# Tuning a nanobody against a bacterial lipoprotein domain

The target is the putative host cell surface-exposed lipoprotein Ltp-like HTH region domain-containing protein from Actinomycetota.

Target sequence: MKPSPSPTVKTTSVKPSVKPSPSPTVKPSVKPSVKPSPKIIVKKETLSQKNAVKAAENYIRIMPFSRDGLIKQLKYEGYSTADATYAVDKLKIDYNKQALKAAETYLDMMAFSRSGLIKQLKYEGYTTKQATYAVDKVGL

Starting nanobody, numbered sequentially along the chain: QVQLVESGGGLVQAGGSLRLSCAASGSISRFRMLGWYRQAPGKQRELVAAIASGGIIDYADSVKGRFTLSRDNAKNTVYLQMNSLKPEDTAVYYCNVRRLGDYWGQGTQVTVSS

Predicted starting complex, target first:
């Protein structure tokens, strides 16, 4: 018969009390056990996550990326999928703007039809909405 | 980060052919765009042929039907096959690869004599 610990999701209760409850002797326990805490654990960014954020910021300064394209670029550099996804999503990038910059770059260098440029942007991982927005904005 | 070396230029008589090569020091399989530009003396650099990563190829009107862009990803090399050359094709030809940045070779001279 155990007191039901309130199962809060935390890792601090990895050991039940190291000893089974002492026998039901009358000795009062002078030291109260540390209460399990329902604390919300604020997760600190790992060094790998911080590095992934810095890398993603640097890539966006160099050129436009889709969400999936930026994740793939970070994974190519050796970041895990989890760290790459974390970093890219933390930046809250405006992918309509990214798609527009990508469309402008393509049109500065070569000719595209409307459907060709939409196809090219989707190949690079922009959604149909993002590609269509970009191509409308450049006047195709 | 990516170094490009052009070769295959030279002097050729009108109607002749040349094949330009551009060897890249890194993988070209992740390019956004790659191709060839040229600059004749006193003129602005102009597009000759380029391919986007999704497969669309653009040729300058002046070279359509005569020039063919191709690549060999295993060799990290971009090619320009130039047939039916004309004196107007005389220029320095530059390889261009756009990935994270915009990379250019130093150019190879093509001279087409009458």

Every structure and every effect on binding described here is a computer prediction, not a measurement.

## Round 1

The starting nanobody is our first template, the design to beat. What does R30N/R32N do in CDR1?

Result: Predicted affinity decreases. Position 30 loses its hydrogen bond to target Q73 and only grazes Y76. Position 32 trades target M63 and a salt bridge with E124 for contact with Y106. Asparagine probably lacks the reach these sites favor.

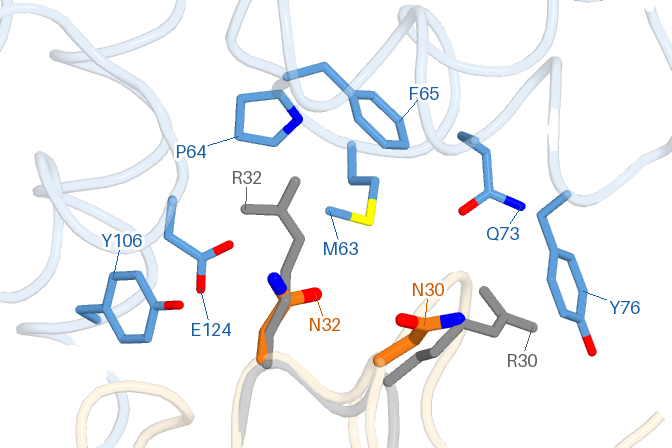
R30N/R32N near target M63, Q73, Y76 and E124, with old side chains gray, new ones orange and target residues blue. Here and below, any dashes link polar atoms that lie close in one sampled model; the discussion ignores those that don't recur across predictions.

## Round 2

What about M33V/I57S, in CDR1 and CDR2?

Result: The pair is predicted to be harmless, and the template stays. Valine keeps methionine's contacts with target Y106, M109 and M110, suggesting that a smaller hydrophobe will serve. Binder position 57 merely brushes M110 either way.

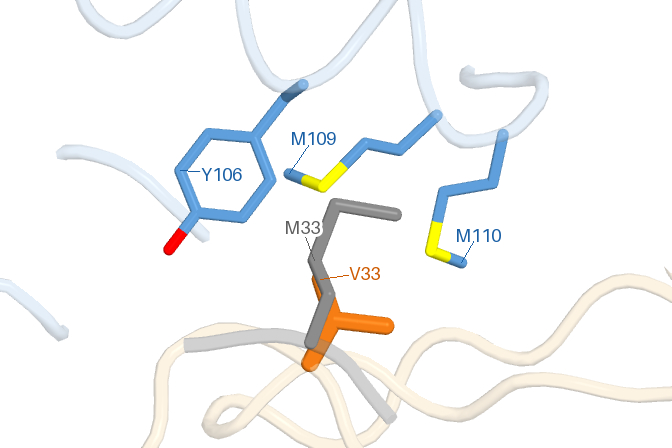
M33V beside target Y106, M109 and M110.

## Round 3

How does A52N/S53G fare in CDR2?

Result: The modelled interaction gets much weaker, with no reliable placement of the binder. In the template, A52 nestles against target Y106, M110 and Q120, while S53 hydrogen-bonds to Q120. Asparagine may crowd that space, and glycine removes the bonding hydroxyl.

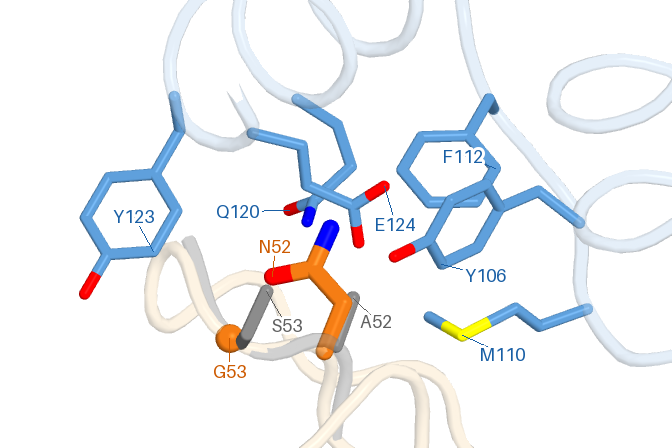
A52N/S53G overlaid on the template's pose, near target Y106, M110 and Q120.

## Round 4

What follows from R30K/I57F?

Result: Predicted affinity decreases. Lysine keeps the charge and the contact with target Y76 but loses the hydrogen bond to Q73. The binder's F57 hardly reaches the target, and its framework Y37 leaves target M109. The missing bond may matter, though neither change is tested alone.

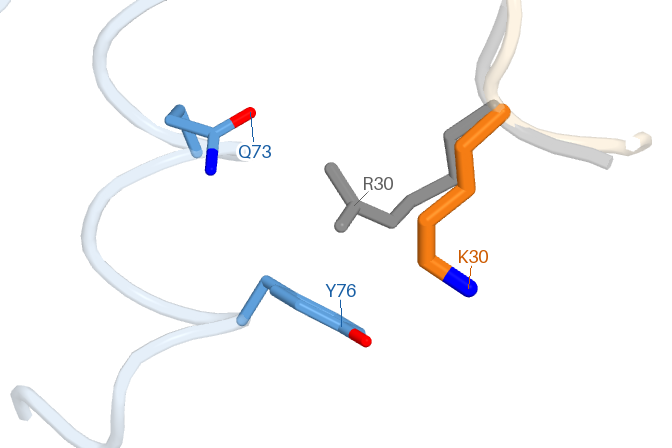
R30K beside target Q73 and Y76.

## Round 5

What happens with A52Q/D58L in CDR2?

Result: The pair is predicted to be very harmful, and the binding mode becomes uncertain. Glutamine may be too large for alanine's place beside target Y106 and M110. Leucine's side chain cannot replace D58's hydrogen bond to the backbone of target A111.

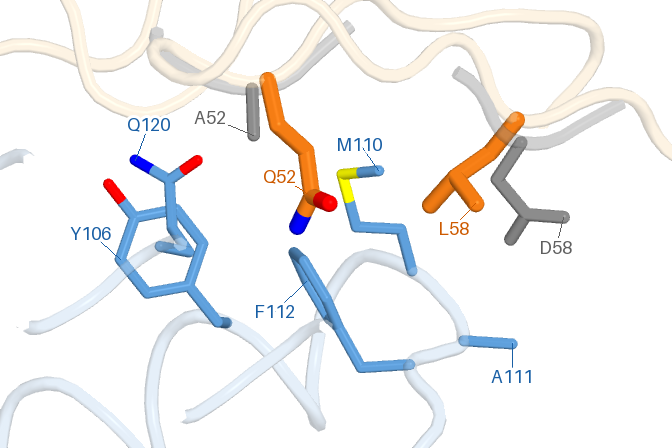
A52Q/D58L overlaid on the template's pose, near target Y106, M110 and A111.

## Round 6

Where does R30K/G54N take us?

Result: Predicted affinity decreases sharply, and no dependable complex emerges. R30K was also in the milder loss of round 4, so suspicion falls on G54N. The binder's G54 bonds through its backbone to target Q120, and a side chain may disturb that close approach.

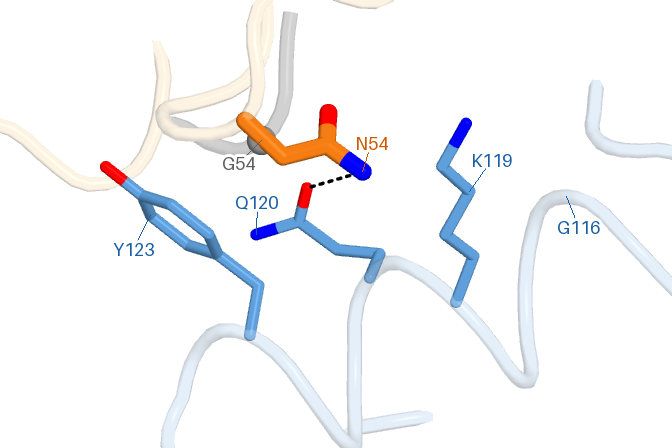
G54N near target G116, K119, Q120 and Y123.

## Round 7

Does I57V/G101L, in CDR2 and CDR3, make a difference?

Result: The modelled interaction is about unchanged, so the template stays. Both sites are peripheral: V57 skims target M110, and L101 makes a new, faint contact with target I62. The salt bridge from binder R32 to target E124 disappears without evident cost.

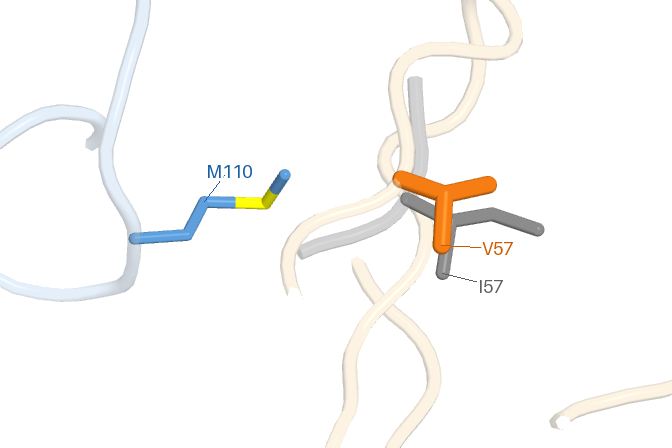
I57V beside target M110.

## Round 8

What of I56T/G101S, in the same two loops?

Result: Predicted affinity increases, making this the new template. Position 56 keeps target F112 and exchanges G116 for M110, while S101 makes no lasting contact. Binder A52 gains target F112 and L100 gains M63, although R32 loses its salt bridge. The smaller threonine may let CDR2 settle better, but the credit belongs to the pair.

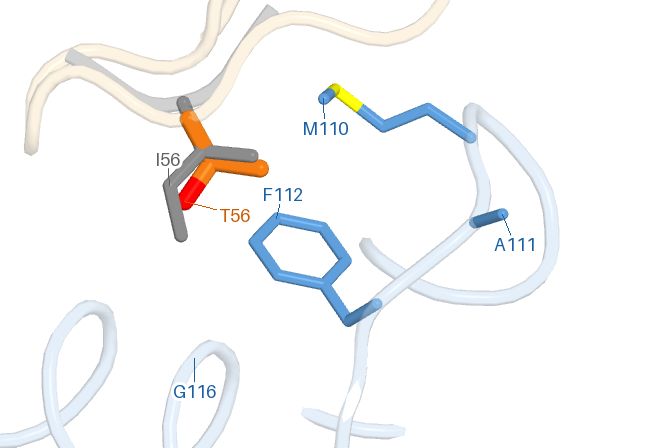
I56T near target M110, F112 and G116.

## Round 9

How does the new template take D58I/L100F, in CDR2 and CDR3?

Result: The modelled interaction gets far weaker, and the binder's position is in doubt. Isoleucine removes the side chain that bonded to target A111. A rigid ring may also fit poorly where L100 lay against target Y59, M63 and F65.

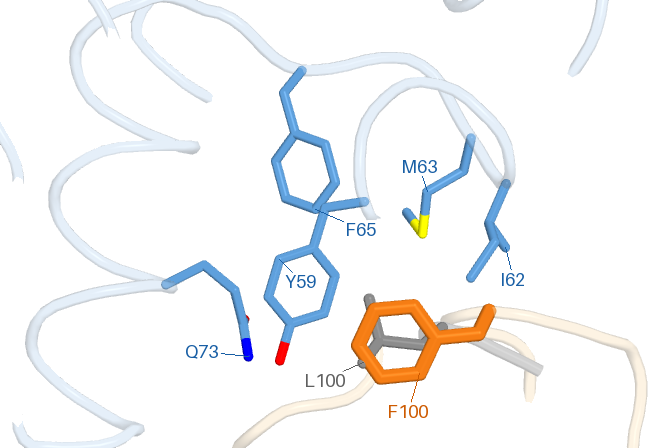
L100F among target Y59, I62, M63, F65 and Q73.

## Round 10

What does R32K/A50P do across CDR1 and CDR2?

Result: It is predicted to be severely harmful, with no trustworthy docking. In the template, R32 rests against target M63 and A50 lightly meets M110. Proline could distort the strand entering CDR2, and lysine lacks arginine's flat, multiply bonding tip.

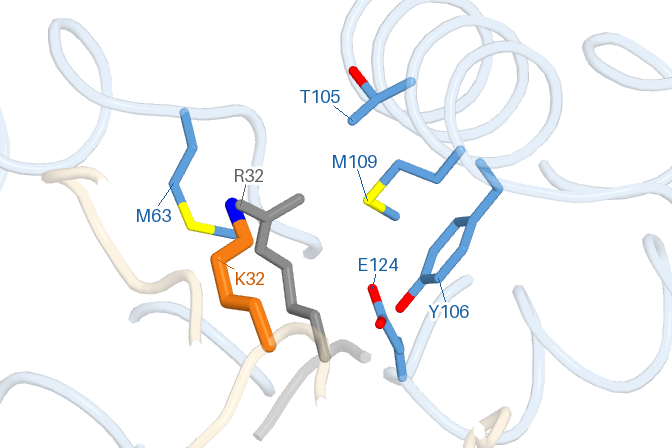
R32K overlaid on the template's pose, near target M63, Y106 and E124.

## Round 11

What comes of M33F in CDR1 together with R99G/L100M/D102E in CDR3?

Result: The modelled interaction gets stronger, and all four changes enter the template. F33 adds target T105 and Y106 to M109 and M110. Flexible M100 adds target I62 and Q73 to Y59, M63 and F65. Binder G99 and E102 make little or no contact.

Binder R32 regains its salt bridge and bonds to the backbone of target P64, while R30 loses its bond to Q73. Fuller hydrophobic packing plausibly explains the gain, though no change is isolated.

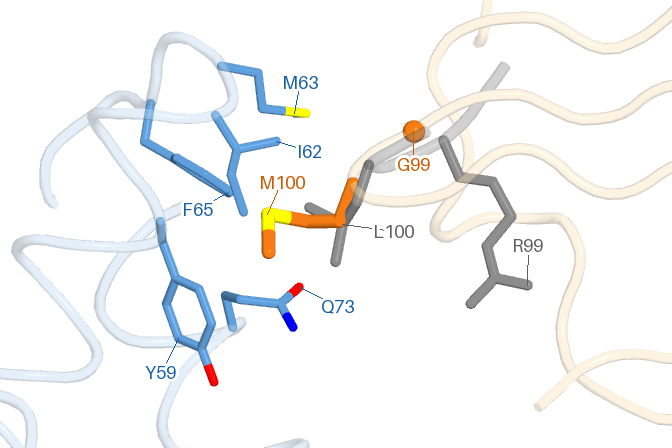
L100M/R99G near target Y59, I62, M63, F65 and Q73.

## Round 12

And if we try F33Q/A50L?

Result: Predicted affinity decreases greatly, leaving the complex poorly defined. Glutamine replaces the ring against target Y106, M109 and M110 with a polar group. Leucine may be too bulky at binder position 50, which faces the same methionines.

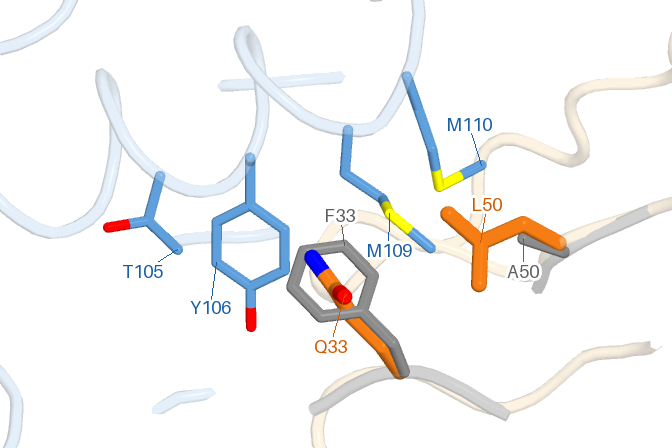
F33Q/A50L overlaid on the template's pose, near target T105, Y106, M109 and M110.

## Round 13

How does A50V/I57T play out in CDR2?

Result: The pair is predicted to be helpful and becomes the template. Alanine only grazed target M109 and M110, whereas valine sits firmly against both. Binder position 57 remains marginal, so filling that small hydrophobic gap is the likelier cause.

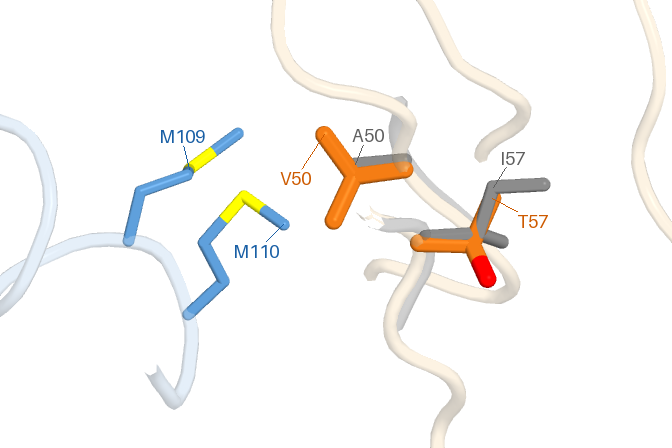
A50V/I57T beside target M109 and M110.

## Round 14

What is the effect of R32S/V50K?

Result: The modelled interaction gets much weaker. Serine hydrogen-bonds to target Y106 but gives up arginine's links to M63, P64 and E124. Lysine bonds to the backbone of target M109, yet brings a charge to a greasy patch. The new bonds apparently cannot repay these costs.

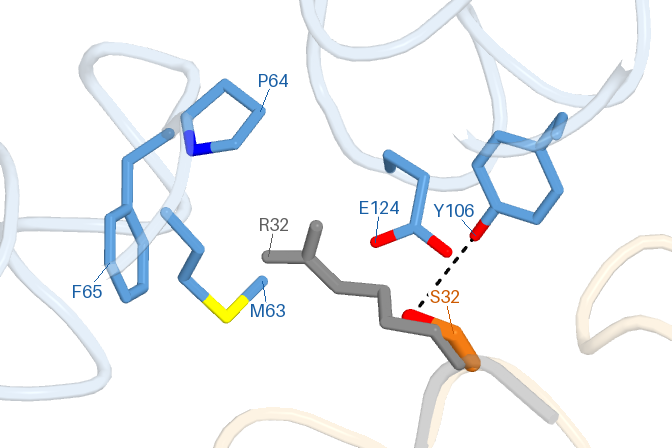
R32S near target M63, P64, Y106 and E124.

## Round 15

What do we get from R30F/A52S?

Result: Predicted affinity decreases steeply, and the binder shifts. F30 leaves target Y76 for M63 and E124, which binder R32 no longer lies against. S52 bonds to target Q120 but loses alanine's packing with Y106 and M110. Either change could drive the move.

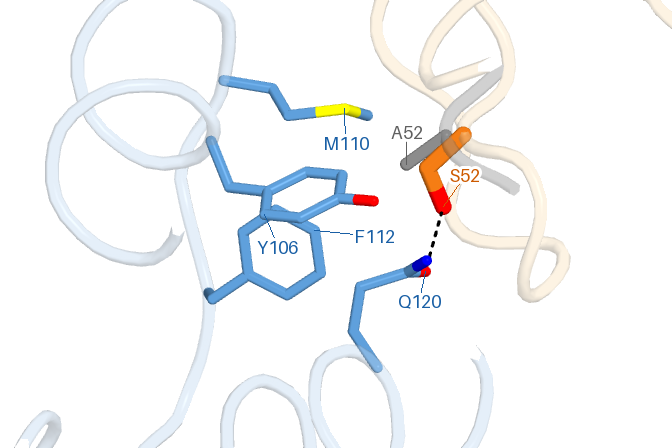
A52S near target Y106, M110 and Q120, with the old binder overlaid on the new pose.

## Round 16

How does R32K/F33Y/G54V/G55L fare across CDR1 and CDR2?

Result: The set is predicted to be very harmful, and no convincing arrangement is found. Lysine may not reproduce R32's bonds to target P64 and E124, and tyrosine brings a hydroxyl to a largely hydrophobic site. Replacing both glycines may crowd target Q120. The causes cannot be separated.

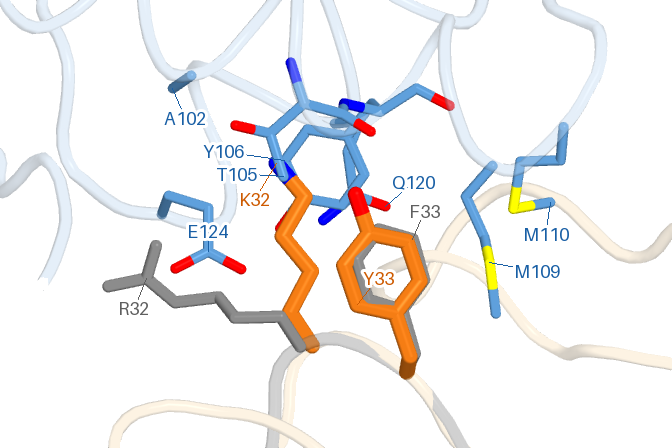
R32K/F33Y overlaid on the template's pose, near target Y106, M109, M110 and E124.

## What this target wants

The best design comes from round 13 and carries M33F/A50V/I56T/I57T/R99G/L100M/G101S/D102E. Its modelled interface is confident, and its predicted binding is far better than the start's.

Final sequence: QVQLVESGGGLVQAGGSLRLSCAASGSISRFRFLGWYRQAPGKQRELVAVIASGGTTDYADSVKGRFTLSRDNAKNTVYLQMNSLKPEDTAVYYCNVRGMSEYWGQGTQVTVSS

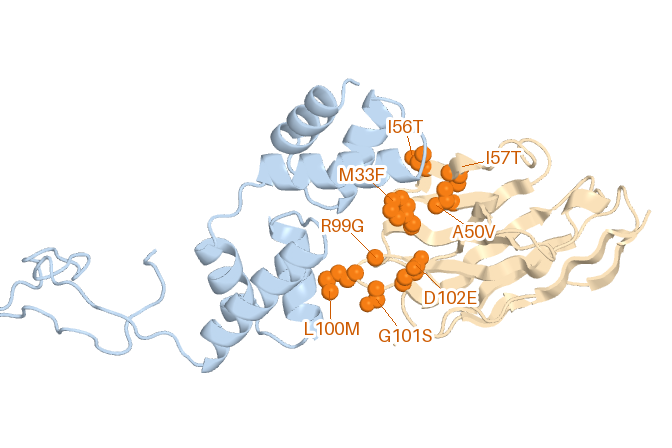
The final complex, with the target pale blue, the binder pale orange and the changed side chains as orange spheres.

The predictions favor well-fitted hydrophobes on two patches. Binder F33, V50 and A52 cover the target surface around Y106, M109 and M110, with T56 beside F112. Flexible M100 lies among target Y59, I62, M63 and F65.

They also favor keeping the surrounding polar anchors: binder R32 to target P64 and E124, S53 to Q120 and E124, the G54 backbone to Q120, and D58 to the A111 backbone. Binder R30 stays against target Y76, while positions 57 and 101 seem more forgiving.

Although changes were always tested in groups, the predictions argue against enlarging binder A52 or G54, replacing either CDR1 arginine, making position 58 hydrophobic, or putting polar groups at 33. At position 50 they disfavor proline, charge and extra bulk.